User: A lysine flanked by two methionines marks one loop of the site on my target, a biotin/lipoyl-binding protein from a Bacteroidota bacterium.

The target is: MKKYKFTINGNIYNVSIKGMEDNQIDVEINGTPYAVELQQEIKQPKTPKLVRARVPQPTQEQQRIPQQQVAGFAVKAPLPGTIVAFAVKPGDSVERGSLLFTMEAMKMENQISAEQAGTIKTIQVQAGQSVLQDQVVMIME

The starting minibinder is: SRRMRVRRRLERQFRLLRLVKKLFMRLFEEGKLGEALIALITYMALANFIEDEMRETGMMSEEFIRELERHRRDIKIFKKALEKEMREAAAQ

This is the structural model for those sequences.
Amino acid sequence: MKKYKFTINGNIYNVSIKGMEDNQIDVEINGTPYAVELQQEIKQPKTPKLVRARVPQPTQEQQRIPQQQVAGFAVKAPLPGTIVAFAVKPGDSVERGSLLFTMEAMKMENQISAEQAGTIKTIQVQAGQSVLQDQVVMIME
Amino acid sequence: SRRMRVRRRLERQFRLLRLVKKLFMRLFEEGKLGEALIALITYMALANFIEDEMRETGMMSEEFIRELERHRRDIKIFKKALEKEMREAAAQ
């Protein structure tokens, strides 16, 4: 049985996890038990429709792109909000922890940093644009 | 095998972690600060629990580590936001 201690807004909380189910976590916080019920996003993809494979345009550029085997990765917005500014441009190399962009979310400006080193390949949104949680903001490689 | 059972257990725990994140965001948006606090504490505790499980079992896949780091970033954001709202509510 593991116990954890947190300080939030000056108050101390002693917490233990008592159980986990598919849609519920039982915790005890400062001696008081809570059943934290989690509601899964239901009814969404009722049928996993295949992504409509779009118009295949067999051009040289498209074929060369797949042959690159680029191990790129998407940098996604962690929260819904609005992009404030970018700190990087396509072509820039960054290290883990380098600032990539800022966004307004949760009534605050938040700095979003690189999870790993890489080079900025494309930026797919603009400053001032609203984004959804997990929306791709940029591609790195 | 035992490693596969450990991996599946961690995958379920990460699924719960993602659901708690969504719960906090909804409660905070709705202005239910007391309930949001309980959700945040649960989120922080589950993240620690998962990290402990990863270390104790040795299941330190790069994918799990990066996802945990993203949740740690989100926890910092959520804590600052909730503390600000709680202080503003108390000042009224």

How do they fit together?

Expert: The binder's second helix lies across the target's strands, while the first and third reach loops, including that of Met106, Lys107 and Met108. Every structure here is predicted, and every binding outcome is inferred from those models rather than measured.

User: What does T42Y/E85D do?

Expert: Binder Thr42 rests against target Ile25 and Val36, and Glu85 pairs with target Lys107. The predicted effect is strongly negative, so the starting sequence remains the working design. No reliable pose emerges. Tyrosine may be too bulky here, though the shorter acid could contribute.

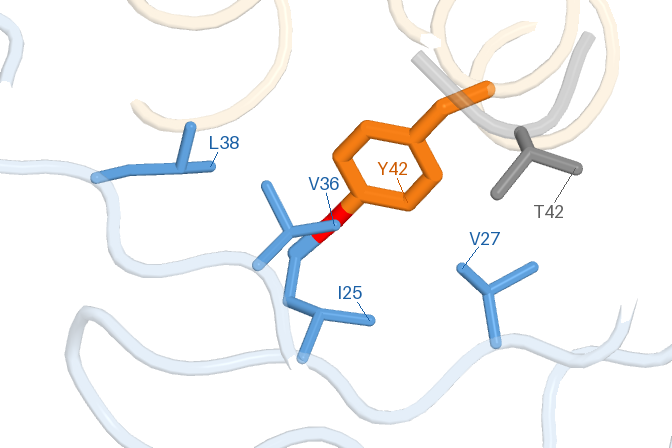
T42Y by Ile25, Val27, Val36 and Leu38, with the old side chain gray, the new orange and target residues blue. Only one of the repeated predictions is pictured each time, with dashes for its possible hydrogen bonds; some don't hold up in repeat predictions, and the text doesn't count them.

User: What about F49Y/D74T?

Expert: Phe49 in helix 2 contacts target Tyr4, Ile17 and Met20, while Asp74 in helix 3 grazes target Pro78. Predicted binding is improved, and this becomes the working design. Tyr49 keeps those contacts, and Thr74 also brushes target Leu79. Removing a charge beside a nonpolar loop may help, but neither mutation is isolated.

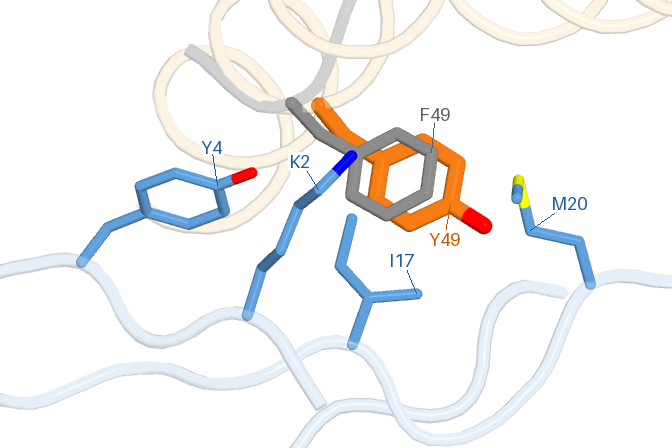
F49Y among target Lys2, Tyr4, Ile17 and Met20.

User: And L37A/D52E?

Expert: In helix 2, Leu37 touches target Ile8 and Tyr13, and Asp52 meets target Lys2 and hydrogen-bonds to Tyr4. Predicted binding is unchanged, so neither is kept. Ala37 loses contact while Glu52 adds a salt bridge to Lys2, possibly compensating.

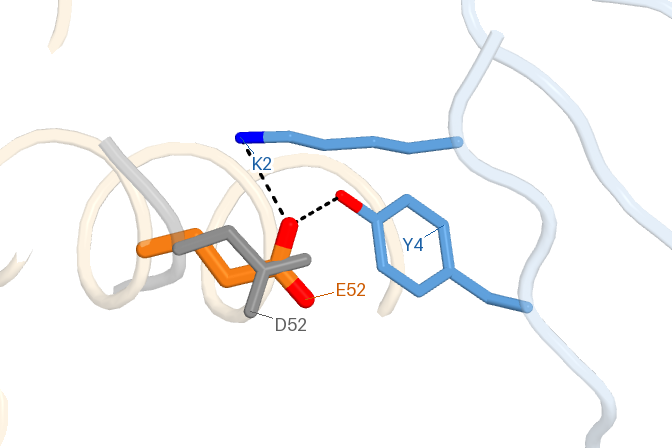
D52E beside target Lys2 and Tyr4.

User: How does L23S/E53K fare?

Expert: Leu23 in helix 1 leans on target Leu38, and Glu53 scarcely reaches target Lys2. The pair is predicted to be harmless but is not adopted. Ser23 only skims the target and Lys53 has no stable partner, suggesting both positions are peripheral.

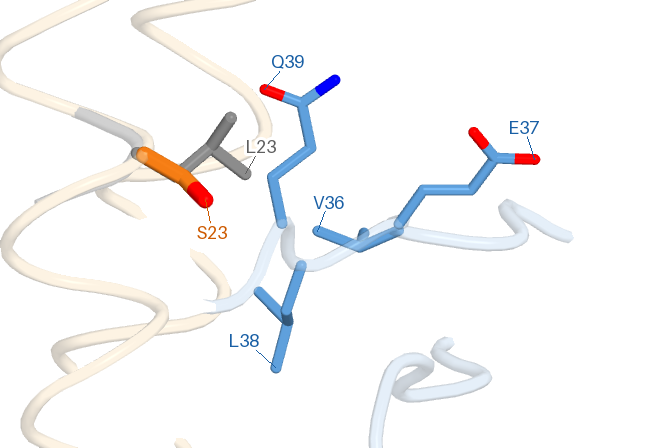
L23S near target Val36, Glu37, Leu38 and Gln39.

User: What happens with R26L/K80Q?

Expert: Arg26 hydrogen-bonds to target Gln39, and Lys80 lies against target Met108. Predicted affinity is similar, and the working design stands. Leu26 drops the bond, while Gln80 still meets Met108, a contact that probably needs no charge.

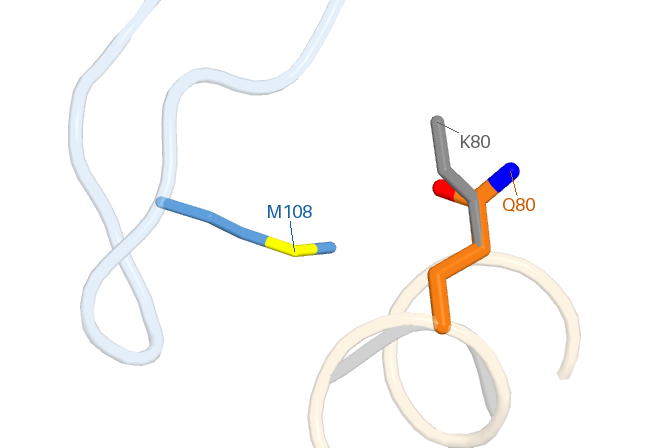
K80Q beside target Met108.

User: And K21Y/E83A?

Expert: Lys21 and Glu83 hydrogen-bond to the target backbone at Pro78 and Asn9, respectively. The predicted effect is neutral, and neither carries forward. Tyr21 rests on target Gln133 and Ala83 still touches Asn9, so both bonds seem replaceable.

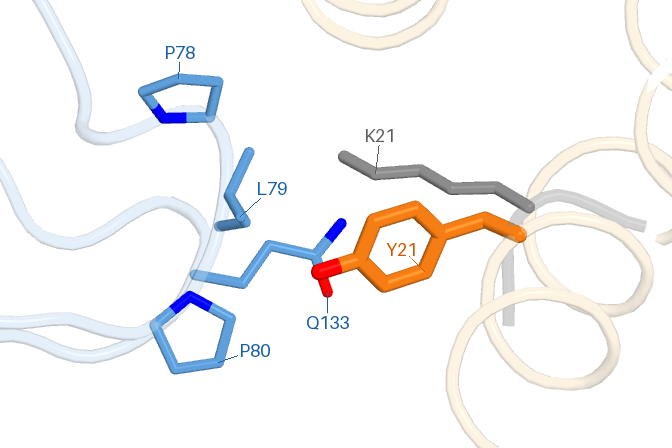
K21Y near target Pro78, Leu79, Pro80 and Gln133.

User: What of L19F/E85Q?

Expert: Leu19 contacts target Leu38, and Glu85 has its salt bridge to target Lys107. Predicted binding holds steady, leaving the working design in place. Phe19 touches target Leu38 and Gln40, while Gln85 gives up the bridge, which apparently matters little.

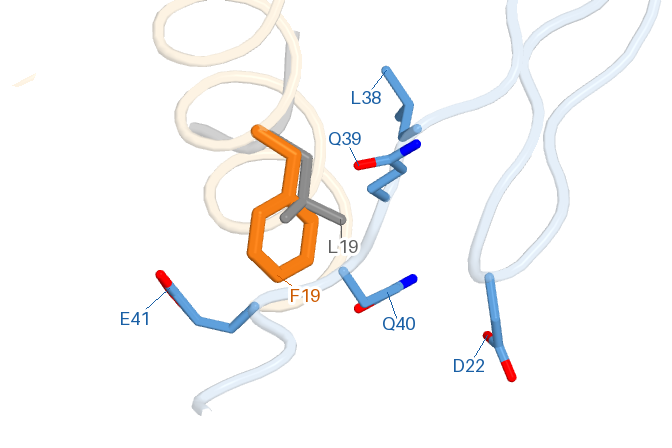
L19F near target Leu38, Gln39 and Gln40.

User: How about L16I/Y49P?

Expert: Leu16 touches target Met20, while Tyr49 contacts target Tyr4, Ile17 and Met20. This mutant is predicted to weaken binding greatly and is discarded. Ile16 keeps its contact, but Pro49 touches only Tyr4 and loses the backbone hydrogen bond to it. Proline lacks an amide hydrogen and likely distorts helix 2.

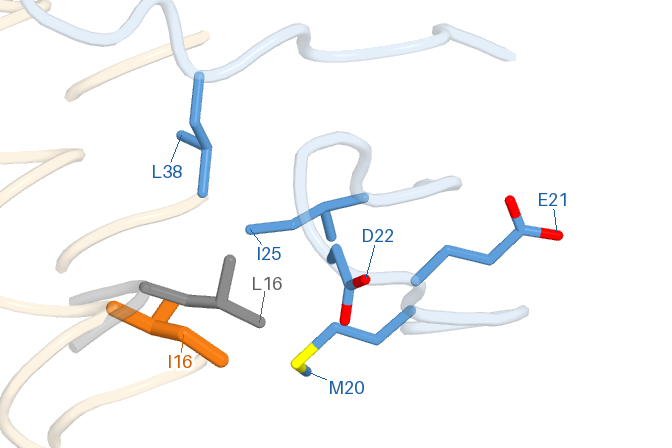
L16I near target Met20, Ile25 and Leu38.

User: What does L46T/R73Y do?

Expert: Leu46 touches target Ile17, and Arg73 lies against target Glu115, near the like charge of target Arg96. Predicted affinity is about the same, so neither stays. Thr46 shifts to target Met20 and Tyr73 to target Pro78, perhaps trading comparable contacts.

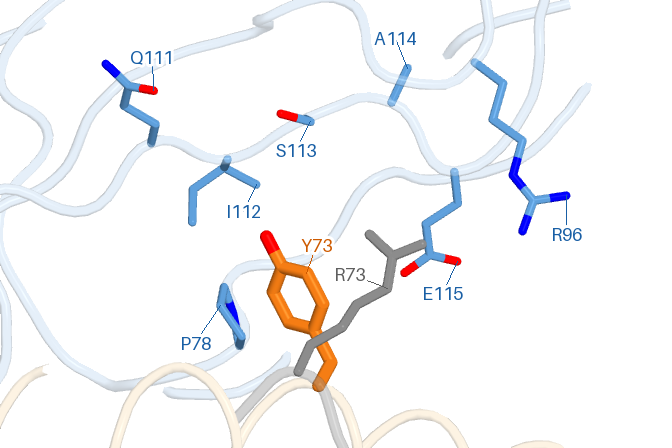
R73Y near target Pro78, Arg96 and Glu115.

User: And L16H/R87M?

Expert: Leu16 sits on target Met20, and Arg87 grazes target Asn9. These are predicted to be harmless, without displacing the working design. His16 bonds to the backbone of target Glu21 and touches Asp22, Ile25 and Leu38, suggesting an adaptable position. Met87 remains marginal.

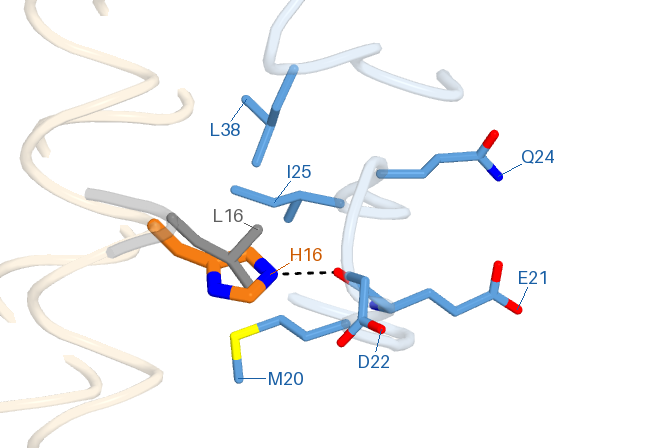
L16H among target Met20, Glu21, Asp22, Ile25 and Leu38.

User: What about V20L/A45L?

Expert: Val20 in helix 1 touches target Leu38, and Ala45 in helix 2 faces target Phe6, Val15 and Ile17. Predicted affinity is higher, and both join the working design. Leu20 adds target Ile25, while Leu45 adds target Tyr4, Ser16 and Val27. Together they probably cover this largely hydrophobic face more fully.

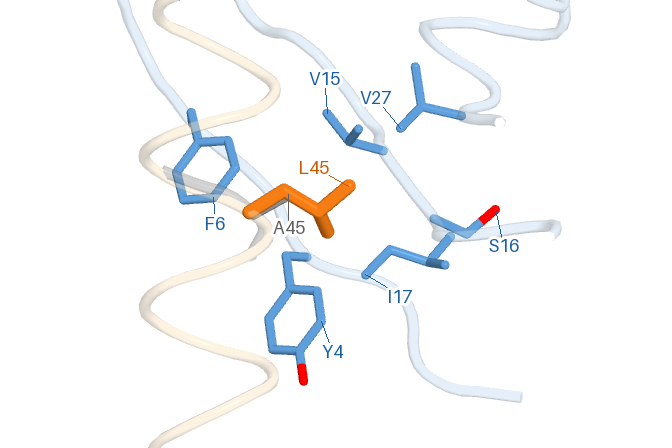
A45L among target Tyr4, Phe6, Val15, Ser16, Ile17 and Val27.

User: How does F28Y/L45V fare?

Expert: Phe28 lies on target Met106 and Lys107, and Leu45 spans the strand patch just described. Predicted binding is reduced, so both are dropped. Tyr28 loses Lys107, and Val45 loses target Ser16 and Val27. The added hydroxyl or valine's poor fit to helices could be responsible.

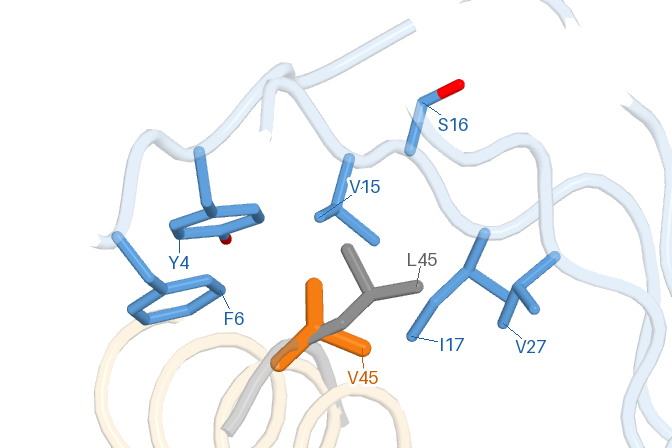
L45V near target Phe6, Val15, Ser16, Ile17 and Val27.

User: And L37F/E56G?

Expert: Leu37 contacts target Ile8 and Tyr13, and Glu56 pairs with target Lys2. The combination is predicted to be harmful and is set aside. Phe37 keeps both partners, but Gly56 has none. An earlier mutant tolerates losing that bridge, so glycine's flexibility or phenylalanine's bulk may matter more.

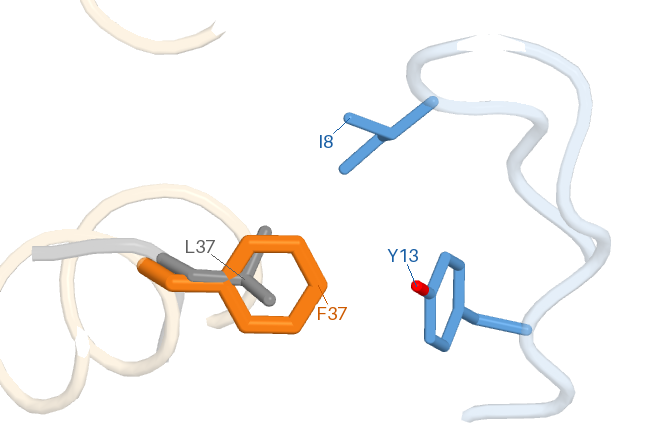
L37F beside target Ile8 and Tyr13.

User: What happens with Y43A/L45A?

Expert: Tyr43 has no lasting target contact, while Leu45 covers the strand patch. Predicted binding is essentially unchanged, and the working design stays. Ala43 makes no contact, and Ala45 retreats to target Phe6, Val15 and Ile17. Leucine thus seems dispensable here, and Leu20 may account for some of the earlier gain.

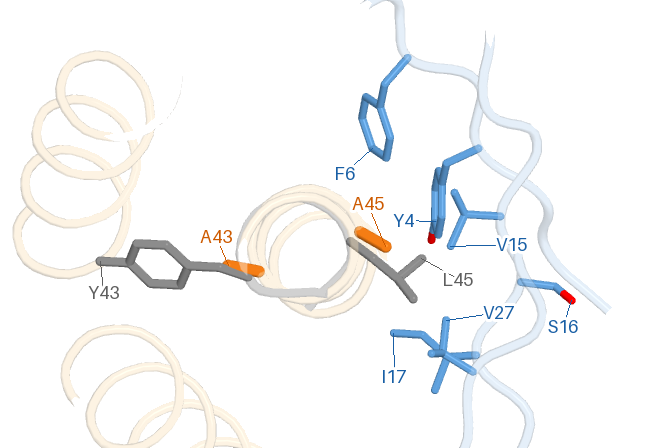
L45A and Y43A, with target Phe6, Val15, Ile17 and Val27.

User: And L45A/T74M?

Expert: Leu45 covers the same patch, and Thr74 lightly touches target Pro78 and Leu79. The predicted effect is negative, so neither is kept. Ala45 retreats again, Met74 presses on both loop residues, and binder Ile77 loses Leu79. Since the previous mutant tolerates L45A, crowding by methionine is the likelier cause.

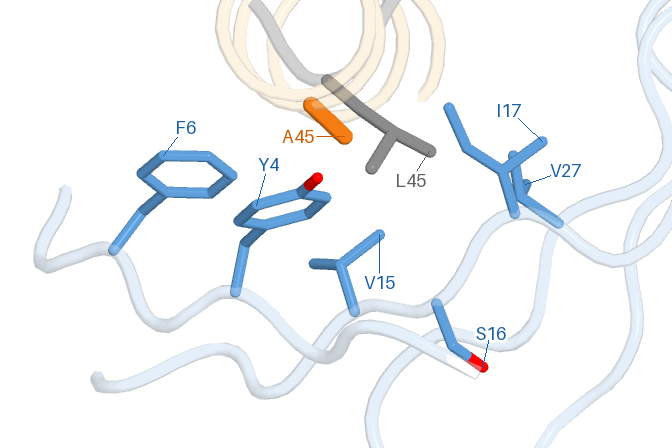
L45A facing target Tyr4, Phe6, Val15 and Ile17.

User: What of R66A/R87N?

Expert: In helix 3, Arg66 hydrogen-bonds to target Gln116, and Arg87 skims target Asn9. Predicted affinity hardly moves, and the pair is not adopted. Ala66 loses its bond while Asn87 gains one to Asn9, plausibly an even exchange.

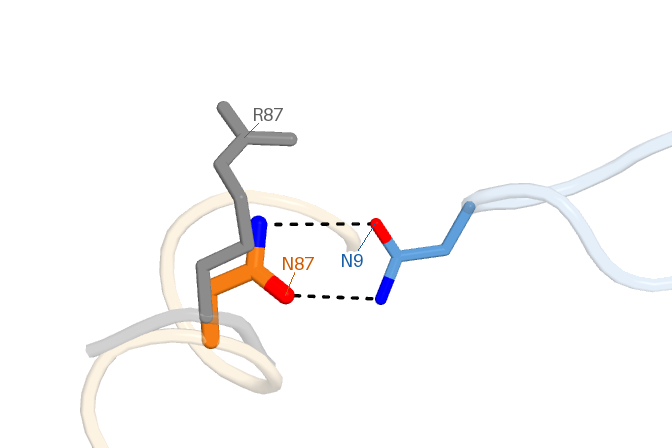
R87N beside target Asn9.

User: How about F78H/A81M?

Expert: In helix 3, Phe78 contacts target Leu79 and Met106, and Ala81 touches target Met108. Predicted affinity is lower, so the working design stands. Neither new residue holds a contact, and binder Phe24 and Phe28 lose loop contacts too. A more polar ring, a bulkier neighbor, or both may unsettle this nonpolar cluster.

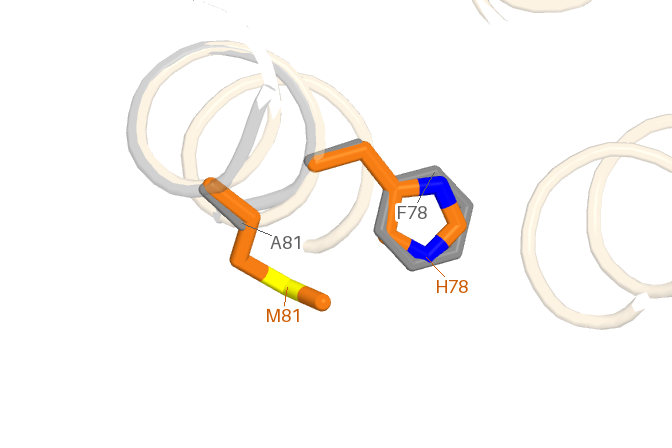
A81M and F78H, with the old binder overlaid on the new pose and no target residue close enough to draw.

User: Which design is best overall?

Expert: The one carrying V20L/A45L/F49Y/D74T, which has a confidently modelled interface and higher predicted affinity than the start.

Its sequence is: SRRMRVRRRLERQFRLLRLLKKLFMRLFEEGKLGEALIALITYMLLANYIEDEMRETGMMSEEFIRELERHRRTIKIFKKALEKEMREAAAQ

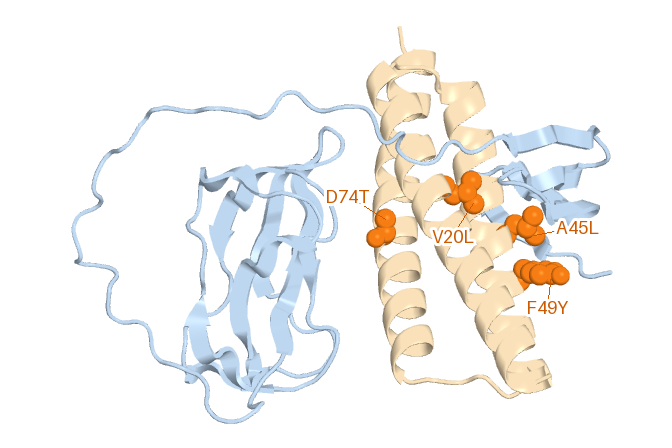
The final complex, target pale blue and binder pale orange, with V20L/A45L/F49Y/D74T as orange spheres.

User: What does this target want from a binder?

Expert: The predictions favor broad nonpolar coverage of its strands, through binder Leu37, Ile41, Leu45 and Tyr49 in helix 2 and Leu20 in helix 1, although alanine can serve at 45. At the target's Leu79 and Met106 loops, they favor keeping binder Phe24, Phe28 and Phe78, with small, uncharged residues at 74 and 81. Polar contacts from binder positions 21, 26, 66, 83 and 85 appear negotiable.

They argue most strongly against proline at 49 and a large ring at 42, and also against glycine at 56, valine at 45, histidine at 78 and methionine at 74 or 81. Because the mutations come in pairs, each single-position preference remains an inference.